# A helical minibinder against a YybH family protein

## The starting design and how it sits

The starting design is an 82-residue minibinder that lays its third helix across the β-strands of a YybH family protein from Actinomycetes.

Starting binder: PPEDVMTEEMLEDVIEQIEEEVEEKAAGLSKETREEIKEQIREVLEERYEEYRYRPGYSARLVALLLYVIGMRSLTLMLMLQ

Target: MGLGVPIVVNPRHVYTAGDIALPIVDWIIDGVDRAGRAIHIEGTATDVARRGSDGRWRYVIDNPFGCAPSGHQA

A model of the two together, with the target as the first chain:
Amino acid sequence: MGLGVPIVVNPRHVYTAGDIALPIVDWIIDGVDRAGRAIHIEGTATDVARRGSDGRWRYVIDNPFGCAPSGHQA
Amino acid sequence: PPEDVMTEEMLEDVIEQIEEEVEEKAAGLSKETREEIKEQIREVLEERYEEYRYRPGYSARLVALLLYVIGMRSLTLMLMLQ
Repeated sequence: MGLGVPIVVNPRHVYTAGDIALPIVDWIIDGVDRAGRAIHIEGTATDVARRGSDGRWRYVIDNPFGCAPSGHQA
Repeated sequence: PPEDVMTEEMLEDVIEQIEEEVEEKAAGLSKETREEIKEQIREVLEERYEEYRYRPGYSARLVALLLYVIGMRSLTLMLMLQ
């Protein structure tokens, strides 16, 4: 039921303008799931985060597949 | 056909995996800060879970993978921007 598959997350760039950040983050899931099936999924997240008045950064836009023209299917 | 809906039990499993990562990767930060990070990530994952769990074409496994990606990239960003 749990994933059990390792993920590698690599923040390639973090662009900022004041309290707005645009992190460009590569991610890869590669391994064997609990059913013994090979899984390889990767993408580049192009998200937007904002620093709130409490000093915490929060993602305000999630875009885990970046500019991909279609969604990923497993 | 694939399983269409991610359960709350599966969501909690993803959250627990990420909370373990917080304890490992943010071990140099205060306990208060680690708890704040975990709470913030839980909020994000719970919101995205509700958004994605019924989305057409999003199997339970796909949603779980997506939430895992979202949580781990959130942790990475929080550590970089501290």

Every structure here, and every verdict on whether a substitution strengthens, weakens or preserves binding, is computed rather than measured.

Along binder helix 3, Leu65, Tyr68, Val69, Met72, Leu77, Met80 and Leu81 cover a hydrophobic track running from target Leu3 and Ile7, past Trp27, to Val14 and Trp57. Midway, binder Arg73 forms salt bridges with target Asp47 and Asp62. Near the start of the helix, binder Arg61 pairs with target Asp33 but also lies close to the like charge of target Arg37. From helix 2, binder Glu36 and Gln40 meet target Arg56, and binder Arg48 pairs with target Asp62.

Each variant is made from, and compared with, the best design so far, called the parent.

## Helix 2 beside target Arg56

The likely effect of Gln40Val is that predicted binding stays about the same. Glutamine rests against target Arg56, whereas the shorter valine only grazes Arg56 and Trp57, and binder Arg73 gains contact with target Val25. The glutamine's packing seems to contribute little in this pose. The parent is kept.

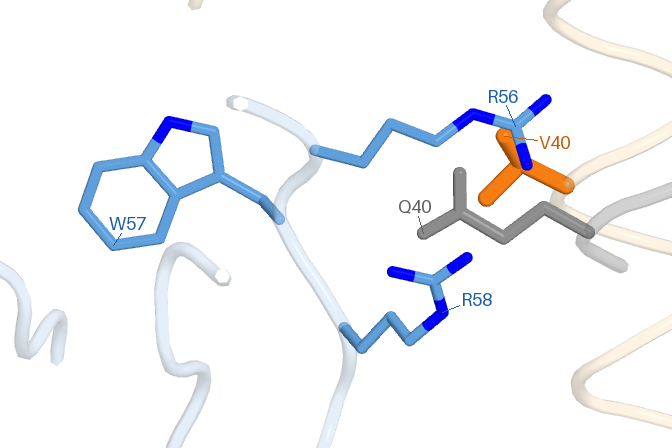
Gln40Val beside target Arg56, Trp57 and Arg58, with the old side chain gray, the new one orange and target residues blue. Dashes in these pictures mark polar contacts in a single prediction; the discussion ignores those that don't recur across predictions.

Should Gln40His/Ala64Thr be adopted, the target is expected to be held about equally tightly. Histidine lies against target Arg58 instead of Arg56. Threonine makes fuller contact with target Leu3 than alanine does, but binder Leu65 loses Leu3, while binder Arg61 reaches target Ile39. These exchanges may simply cancel, and neither substitution is carried forward.

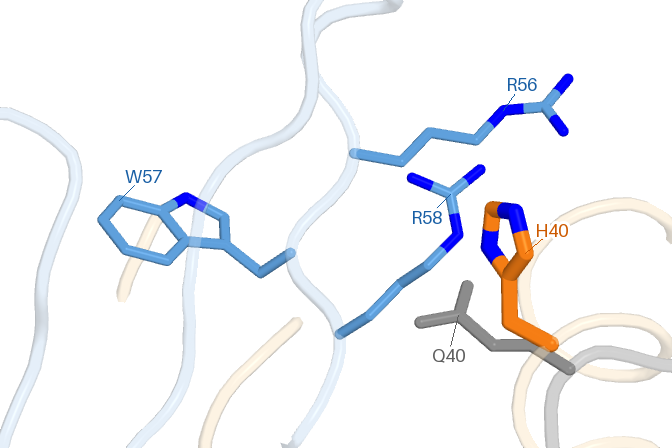
Gln40His with target Arg56, Trp57 and Arg58.

The Gln40Ile change is predicted to be roughly neutral for binding. Isoleucine touches both target Arg56 and Arg58, whose aliphatic stems can accept a nonpolar neighbor. Binder Gln17 also gains a hydrogen bond to the backbone of target Leu3, and binder Leu62 meets target Ala74. The added contacts bring no clear advantage, so the parent stands.

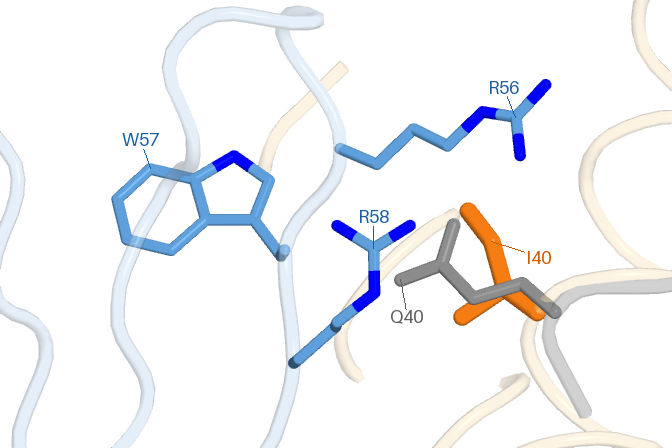
Gln40Ile next to target Arg56, Trp57 and Arg58.

## Helix 3 across the loops and central strands

The likely effect of Arg61Gln/Ser74Leu is that predicted binding gets much stronger. Gln61 gives up the salt bridge to target Asp33 and avoids the like charge of Arg37. It instead nestles against target Asp33 and Arg34 and hydrogen-bonds to the backbones of Leu3 and Arg34. Leu74, like the serine, contacts target Tyr59, but offers the ring more nonpolar surface.

The pose shifts as well. Binder Leu65 gains target Val5 and Ile7, and binder Val69 gains Ile29, while binder Met72 and Thr76 leave target Ile7 and Val9, respectively. Either substitution, or both, could be responsible for the improvement. This variant becomes the parent.

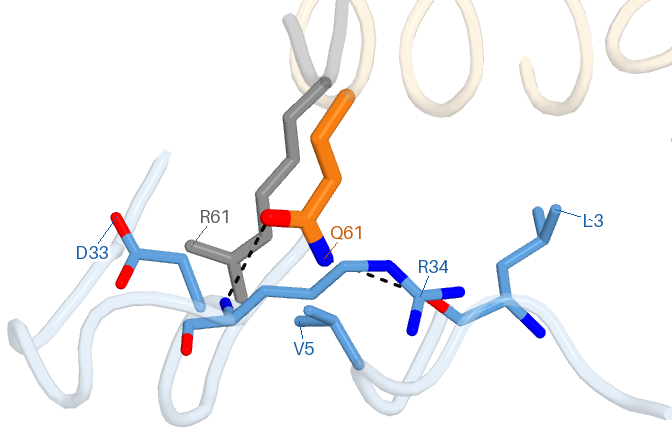
Arg61Gln with target Leu3, Val5, Asp33 and Arg34, the old binder laid onto the new pose.

Should Arg73Thr be adopted, the target is expected to be held more weakly. In the parent, arginine runs past target Val25, Ala45 and Pro64 and pairs with Asp47 and Asp62. Threonine, short and uncharged, touches only target Val9, and the binder sits differently. Losing both reach and charge is the probable cause, and arginine stays.

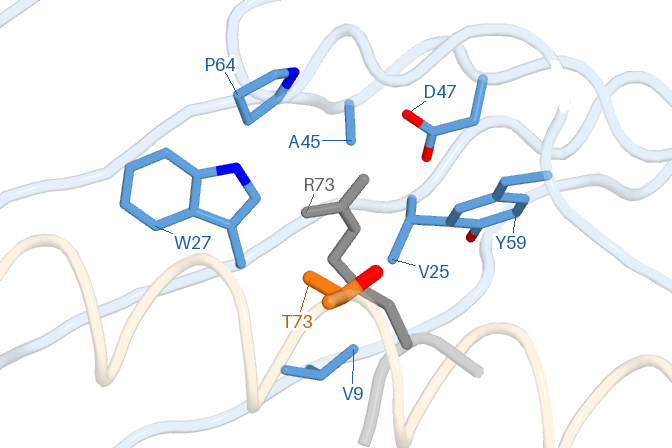
Arg73Thr among target Val9, Val25, Ala45, Asp47 and Pro64.

The Arg73Phe/Thr76Leu change is predicted to hurt binding badly. In an altered pose, phenylalanine makes broad contact, including with target Val9, Trp27 and Tyr59, but lies against Asp47 without balancing its charge. Leu76 loses the threonine's contact with target Pro11 and finds no stable replacement. Hydrophobic packing apparently cannot repay these combined losses, and the pair is dropped.

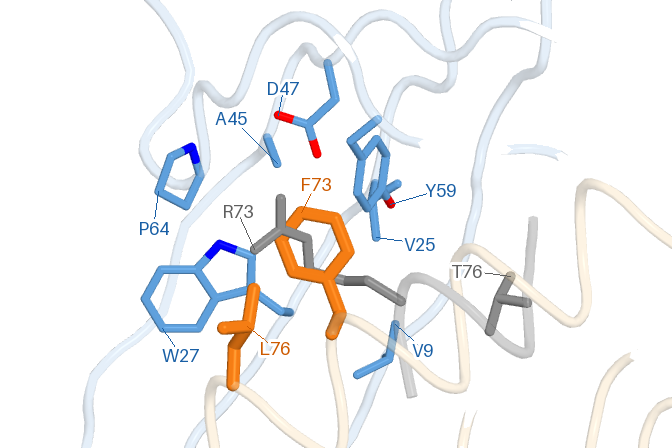
Arg73Phe/Thr76Leu with target Val9, Val25, Trp27, Asp47 and Tyr59.

The likely effect of Val69Trp is much weaker predicted binding. Valine fits against target Trp27 and Ile29, in the middle of the interface. The variant cannot be placed reliably on the target, so its contacts are unknown, though a plausible inference is that the indole is too large for this space. Valine is retained.

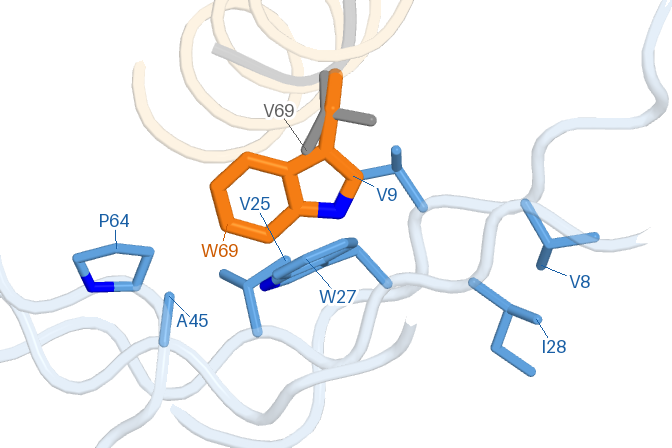
Val69Trp laid onto the earlier design's pose, near target Val9, Val25 and Trp27.

## The strand around target Trp57

Should Gln40Asn be adopted, the target is expected to be held more tightly. In the current parent, glutamine touches target Arg56 and hydrogen-bonds to the backbone of Trp57. Asparagine does the same with one methylene fewer, so the differences lie elsewhere. Binder Glu43 gains a salt bridge with target Arg58, and binder Leu77 moves from target Tyr59 to Trp57. The backbone hydrogen bond to target Tyr59 passes from binder Arg73 to Leu74, and Arg73 releases target Asp62.

The shorter side chain may let both helices settle better against this strand. This variant becomes the parent.

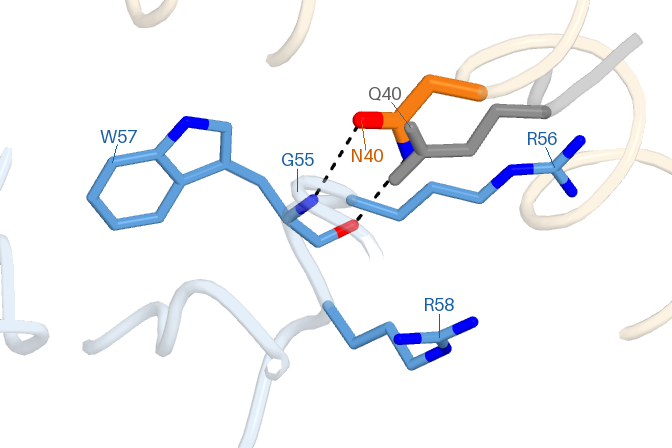
Gln40Asn beside target Gly55, Arg56, Trp57 and Arg58.

## Around target Asp47 and the N-terminal loop

The Glu39Leu/Arg73Lys change is predicted to hurt binding. Binder position 39 only brushes target Arg56 with either side chain. Lysine keeps the salt bridge to target Asp47 but loses Pro64, and binder Gln61 lets go of target Asp33 and Arg34. New contacts from binder helix 1 to target Leu3, and from binder Arg48 to target Tyr59, evidently do not compensate. The parent is unchanged.

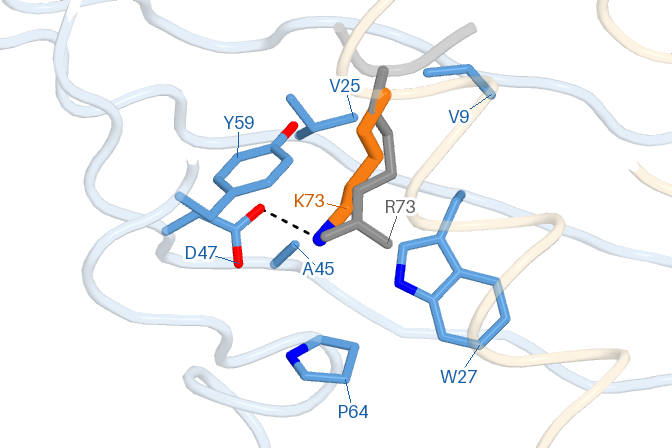
Arg73Lys, from the paired substitution, with target Val25, Ala45, Asp47 and Pro64.

The likely effect of Arg73Lys alone is also weaker predicted binding. Lysine again pairs with target Asp47, but loses Val25 and Pro64. Farther away, binder Gln61 loses target Arg34 and binder Leu65 loses target Val5. Positive charge therefore seems insufficient, and arginine's longer reach and flat guanidinium group probably matter too. Lysine is set aside.

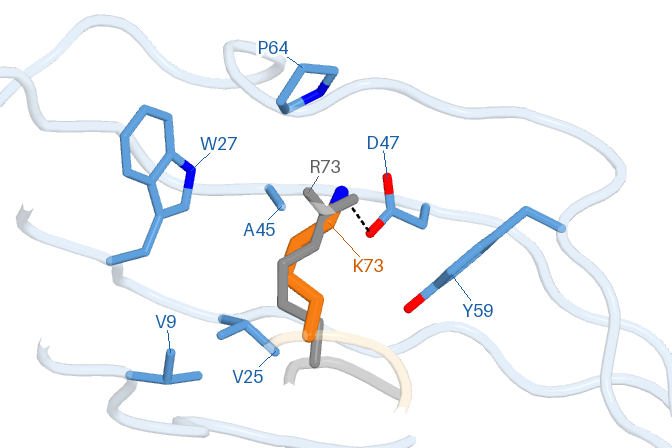
Arg73Lys alone, with target Val25, Ala45, Asp47 and Pro64.

Should Met72Trp/Arg73Leu be adopted, the target is expected to be held far more weakly. The binder takes another pose, with tryptophan touching target Tyr59 and hydrogen-bonding to Asp62, whereas methionine contacts Val9. Leucine finds nonpolar partners in target Val9, Val25, Trp27 and Ala45, but cannot pair with Asp47. Added bulk and lost charge may both contribute, and neither substitution is kept.

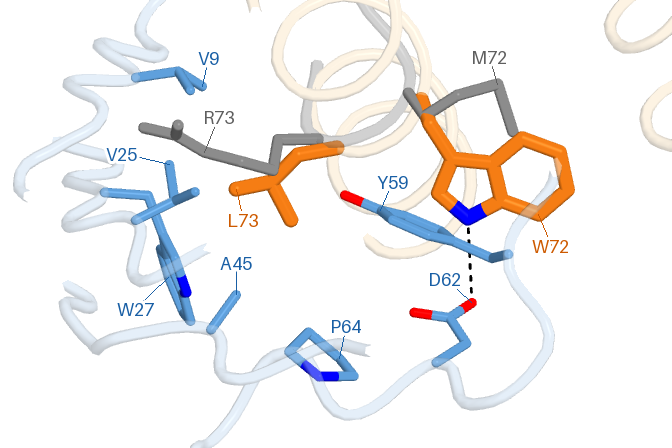
Met72Trp/Arg73Leu with target Val9, Trp27, Tyr59 and Asp62, the old binder laid onto the new pose.

The Gln17Phe/Ala64Gln change is predicted to hurt binding. In the parent, binder Gln17 lies against target Gly2 and binder Ala64 skims target Leu3. Neither replacement holds a lasting contact, which suggests that this loop offers these larger side chains no pocket. Binder Tyr52 and Arg73 gain polar interactions with target Asp62, but the parent remains preferable.

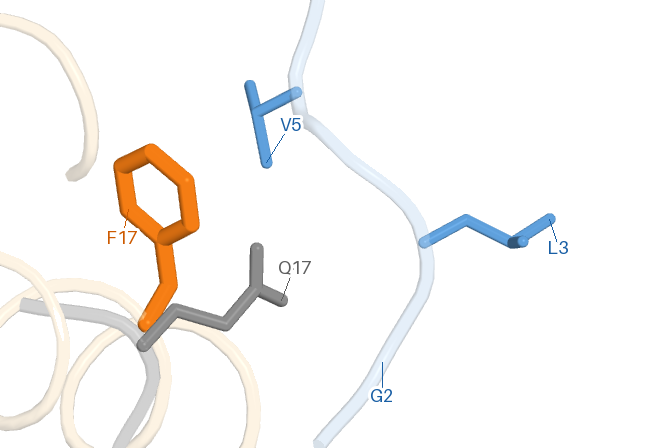
Gln17Phe near target Gly2, Leu3 and Val5.

The likely effect of Gln17Val/Arg73Met is that predicted binding gets much weaker. Valine trades contact with target Gly2 for a glancing one with Leu3. Methionine imitates arginine's stem against target Val25 and Ala45, but loses Pro64 and the Asp47 salt bridge. Binder Gln61 also leaves target Asp33 and Arg34. The result fits a need for both shape and charge at position 73, although the valine may share the blame. The pair is discarded.

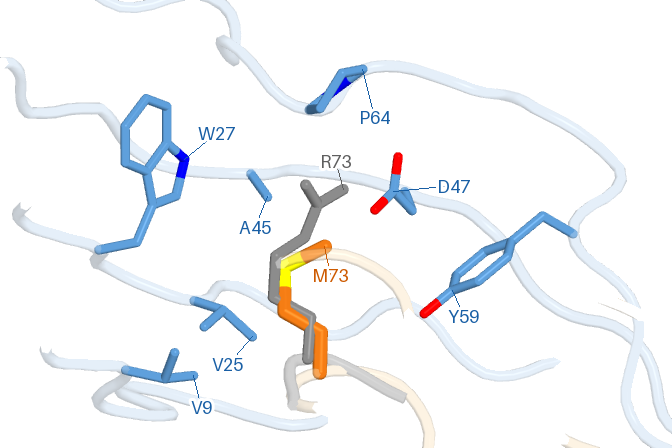
Arg73Met among target Val25, Ala45, Asp47 and Pro64.

## The C-terminal end of helix 3

Should Leu77Ile/Leu81Val be adopted, the target is expected to be held about equally tightly. Isoleucine preserves the contacts with target Pro23 and Trp57, while valine keeps Trp57 but loses Val14. Binder Leu74 gains target Trp57, and the backbone of binder Ile70 hydrogen-bonds to target Tyr59. This patch appears to tolerate differently shaped aliphatic side chains. The parent keeps its leucines.

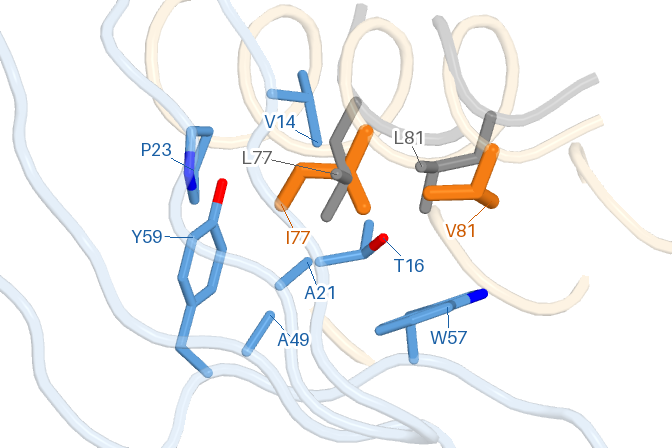
Leu77Ile/Leu81Val with target Val14, Pro23, Trp57 and Tyr59.

The Leu74Met/Met80Asp change is predicted to be about neutral for binding. Met74 retains the interactions with target Tyr59 and adds Trp57, whereas Asp80 keeps target Val14 but loses Pro11 and His13. Binder Arg48 and Val69 also gain packing. Gains may offset losses here, so neither substitution can be assumed neutral alone. The parent stays.

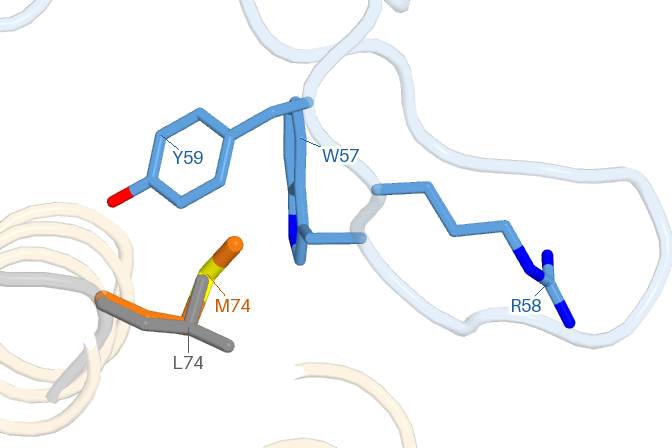
Leu74Met beside target Trp57, Arg58 and Tyr59.

## The N-terminal half of helix 3

The likely effect of Ala64Ser/Ile70Thr is weaker predicted binding. Before and after, binder position 64 only grazes target Leu3, and position 70 only grazes target Tyr59. Binder Arg73 even regains its salt bridge with target Asp62, so the contacts do not explain the result. Serine and threonine may support the helix less well than the residues they replace. Neither is carried forward.

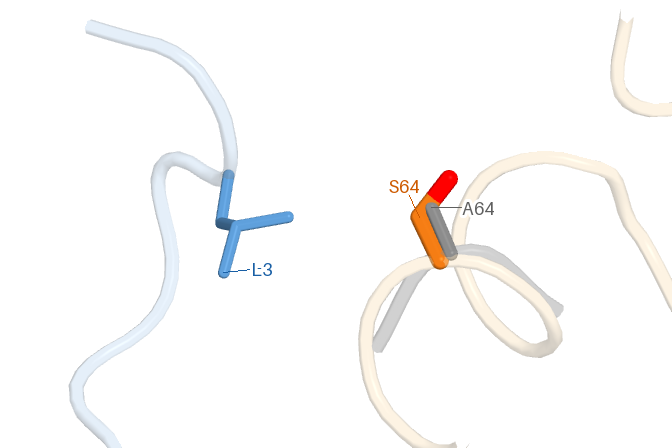
Ala64Ser next to target Leu3.

Should Leu62Ala/Tyr68Met be adopted, the target is expected to be held more weakly. Alanine loses the leucine's faint contact with target Ile39 and Ile41, and methionine keeps target Ile7 but not Leu3. Binder Gln17, Gln61 and Leu65 also lose packing against target Gly2, Arg34 and Leu3, respectively. Despite gains at target Val9 and Asp62, the smaller side chains seem to leave the loops less well covered, and the parent is retained.

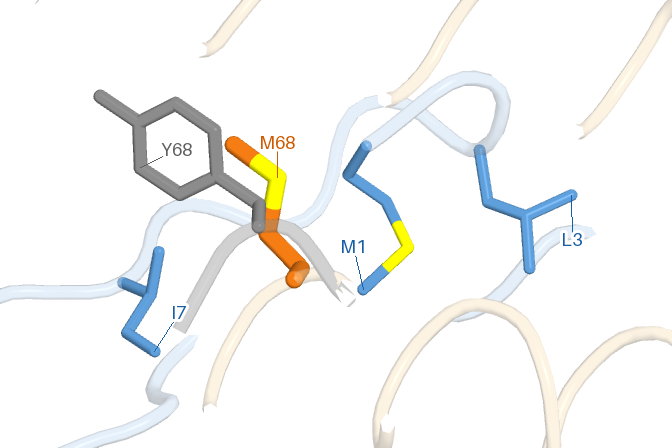
Tyr68Met with target Met1, Leu3 and Ile7.

The Gln61Asp change is predicted to hurt binding severely. Aspartate forms a salt bridge with target Arg34 and keeps the hydrogen bond to its backbone, but loses Asp33 and the bond to the Leu3 backbone. Binder Gln17 and Tyr68 also leave target Gly2 and Leu3, though binder Ala64 gains target Met1. Aspartate is probably too short to link both loops, and target Asp33 may repel it. Glutamine stays.

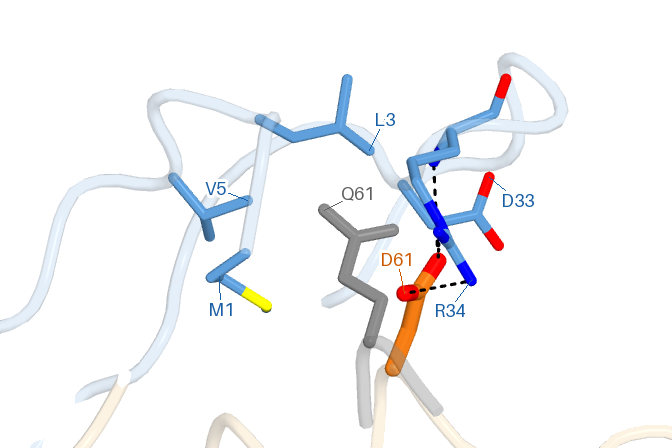
Gln61Asp among target Met1, Leu3, Val5, Asp33 and Arg34.

## Helix 2 at the strand edge

The likely effect of Asn40Ala is that predicted binding gets much weaker. Alanine still touches target Arg56, but its side chain cannot hydrogen-bond to the Trp57 backbone. Binder Leu77 and Met78 lose Trp57 too, although binder Arg73 recovers its bonds to target Tyr59 and Asp62. The asparagine's hydrogen bond appears to help seat this whole corner. That would also fit the tolerance of position 40 in the starting pose, where glutamine has no such bond to lose. Asparagine is kept.

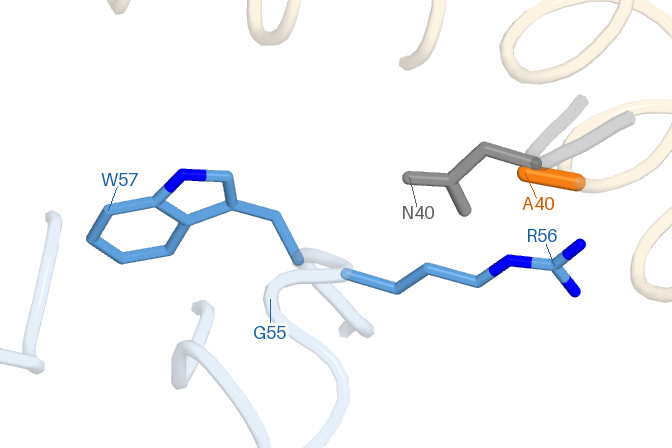
Asn40Ala beside target Gly55, Arg56 and Trp57.

## What this target wants from a binder

The best design overall carries Gln40Asn/Arg61Gln/Ser74Leu. It is predicted to bind far better than the starting design, and its interface is modelled with confidence.

Final binder: PPEDVMTEEMLEDVIEQIEEEVEEKAAGLSKETREEIKENIREVLEERYEEYRYRPGYSAQLVALLLYVIGMRLLTLMLMLQ

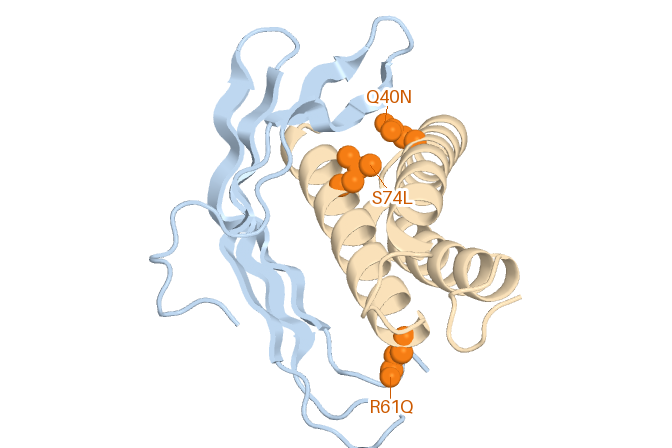
The whole final complex, with the target pale blue, the binder pale orange and the side chains that differ from the start as orange spheres.

The predictions favor a hydrophobic helix face located by a few precise polar interactions. Binder Leu65 and Tyr68 cover target Leu3 and Ile7, a compact Val69 fits against target Trp27 and Ile29, and binder Leu74, Leu77, Met78 and Leu81 cover the patch around target Tyr59 and Trp57. That last patch tolerates modest changes in nonpolar shape.

Among the polar positions, they favor arginine at 73, which combines nonpolar packing with a salt bridge to target Asp47. Its additional bridge to Asp62 appears dispensable. They also favor neutral amides sized to reach the target's backbone: glutamine at 61 for Leu3 and Arg34, and asparagine at 40 for Trp57.

They disfavor replacing binder Arg73, even with lysine, as well as tryptophan at 69, aspartate at 61 and alanine at 40. Trimming positions 62 and 68 together, or making 64 and 70 polar together, also lowers predicted binding. An extra contact or salt bridge counts for little in these predictions when it displaces the interactions that seat the helix.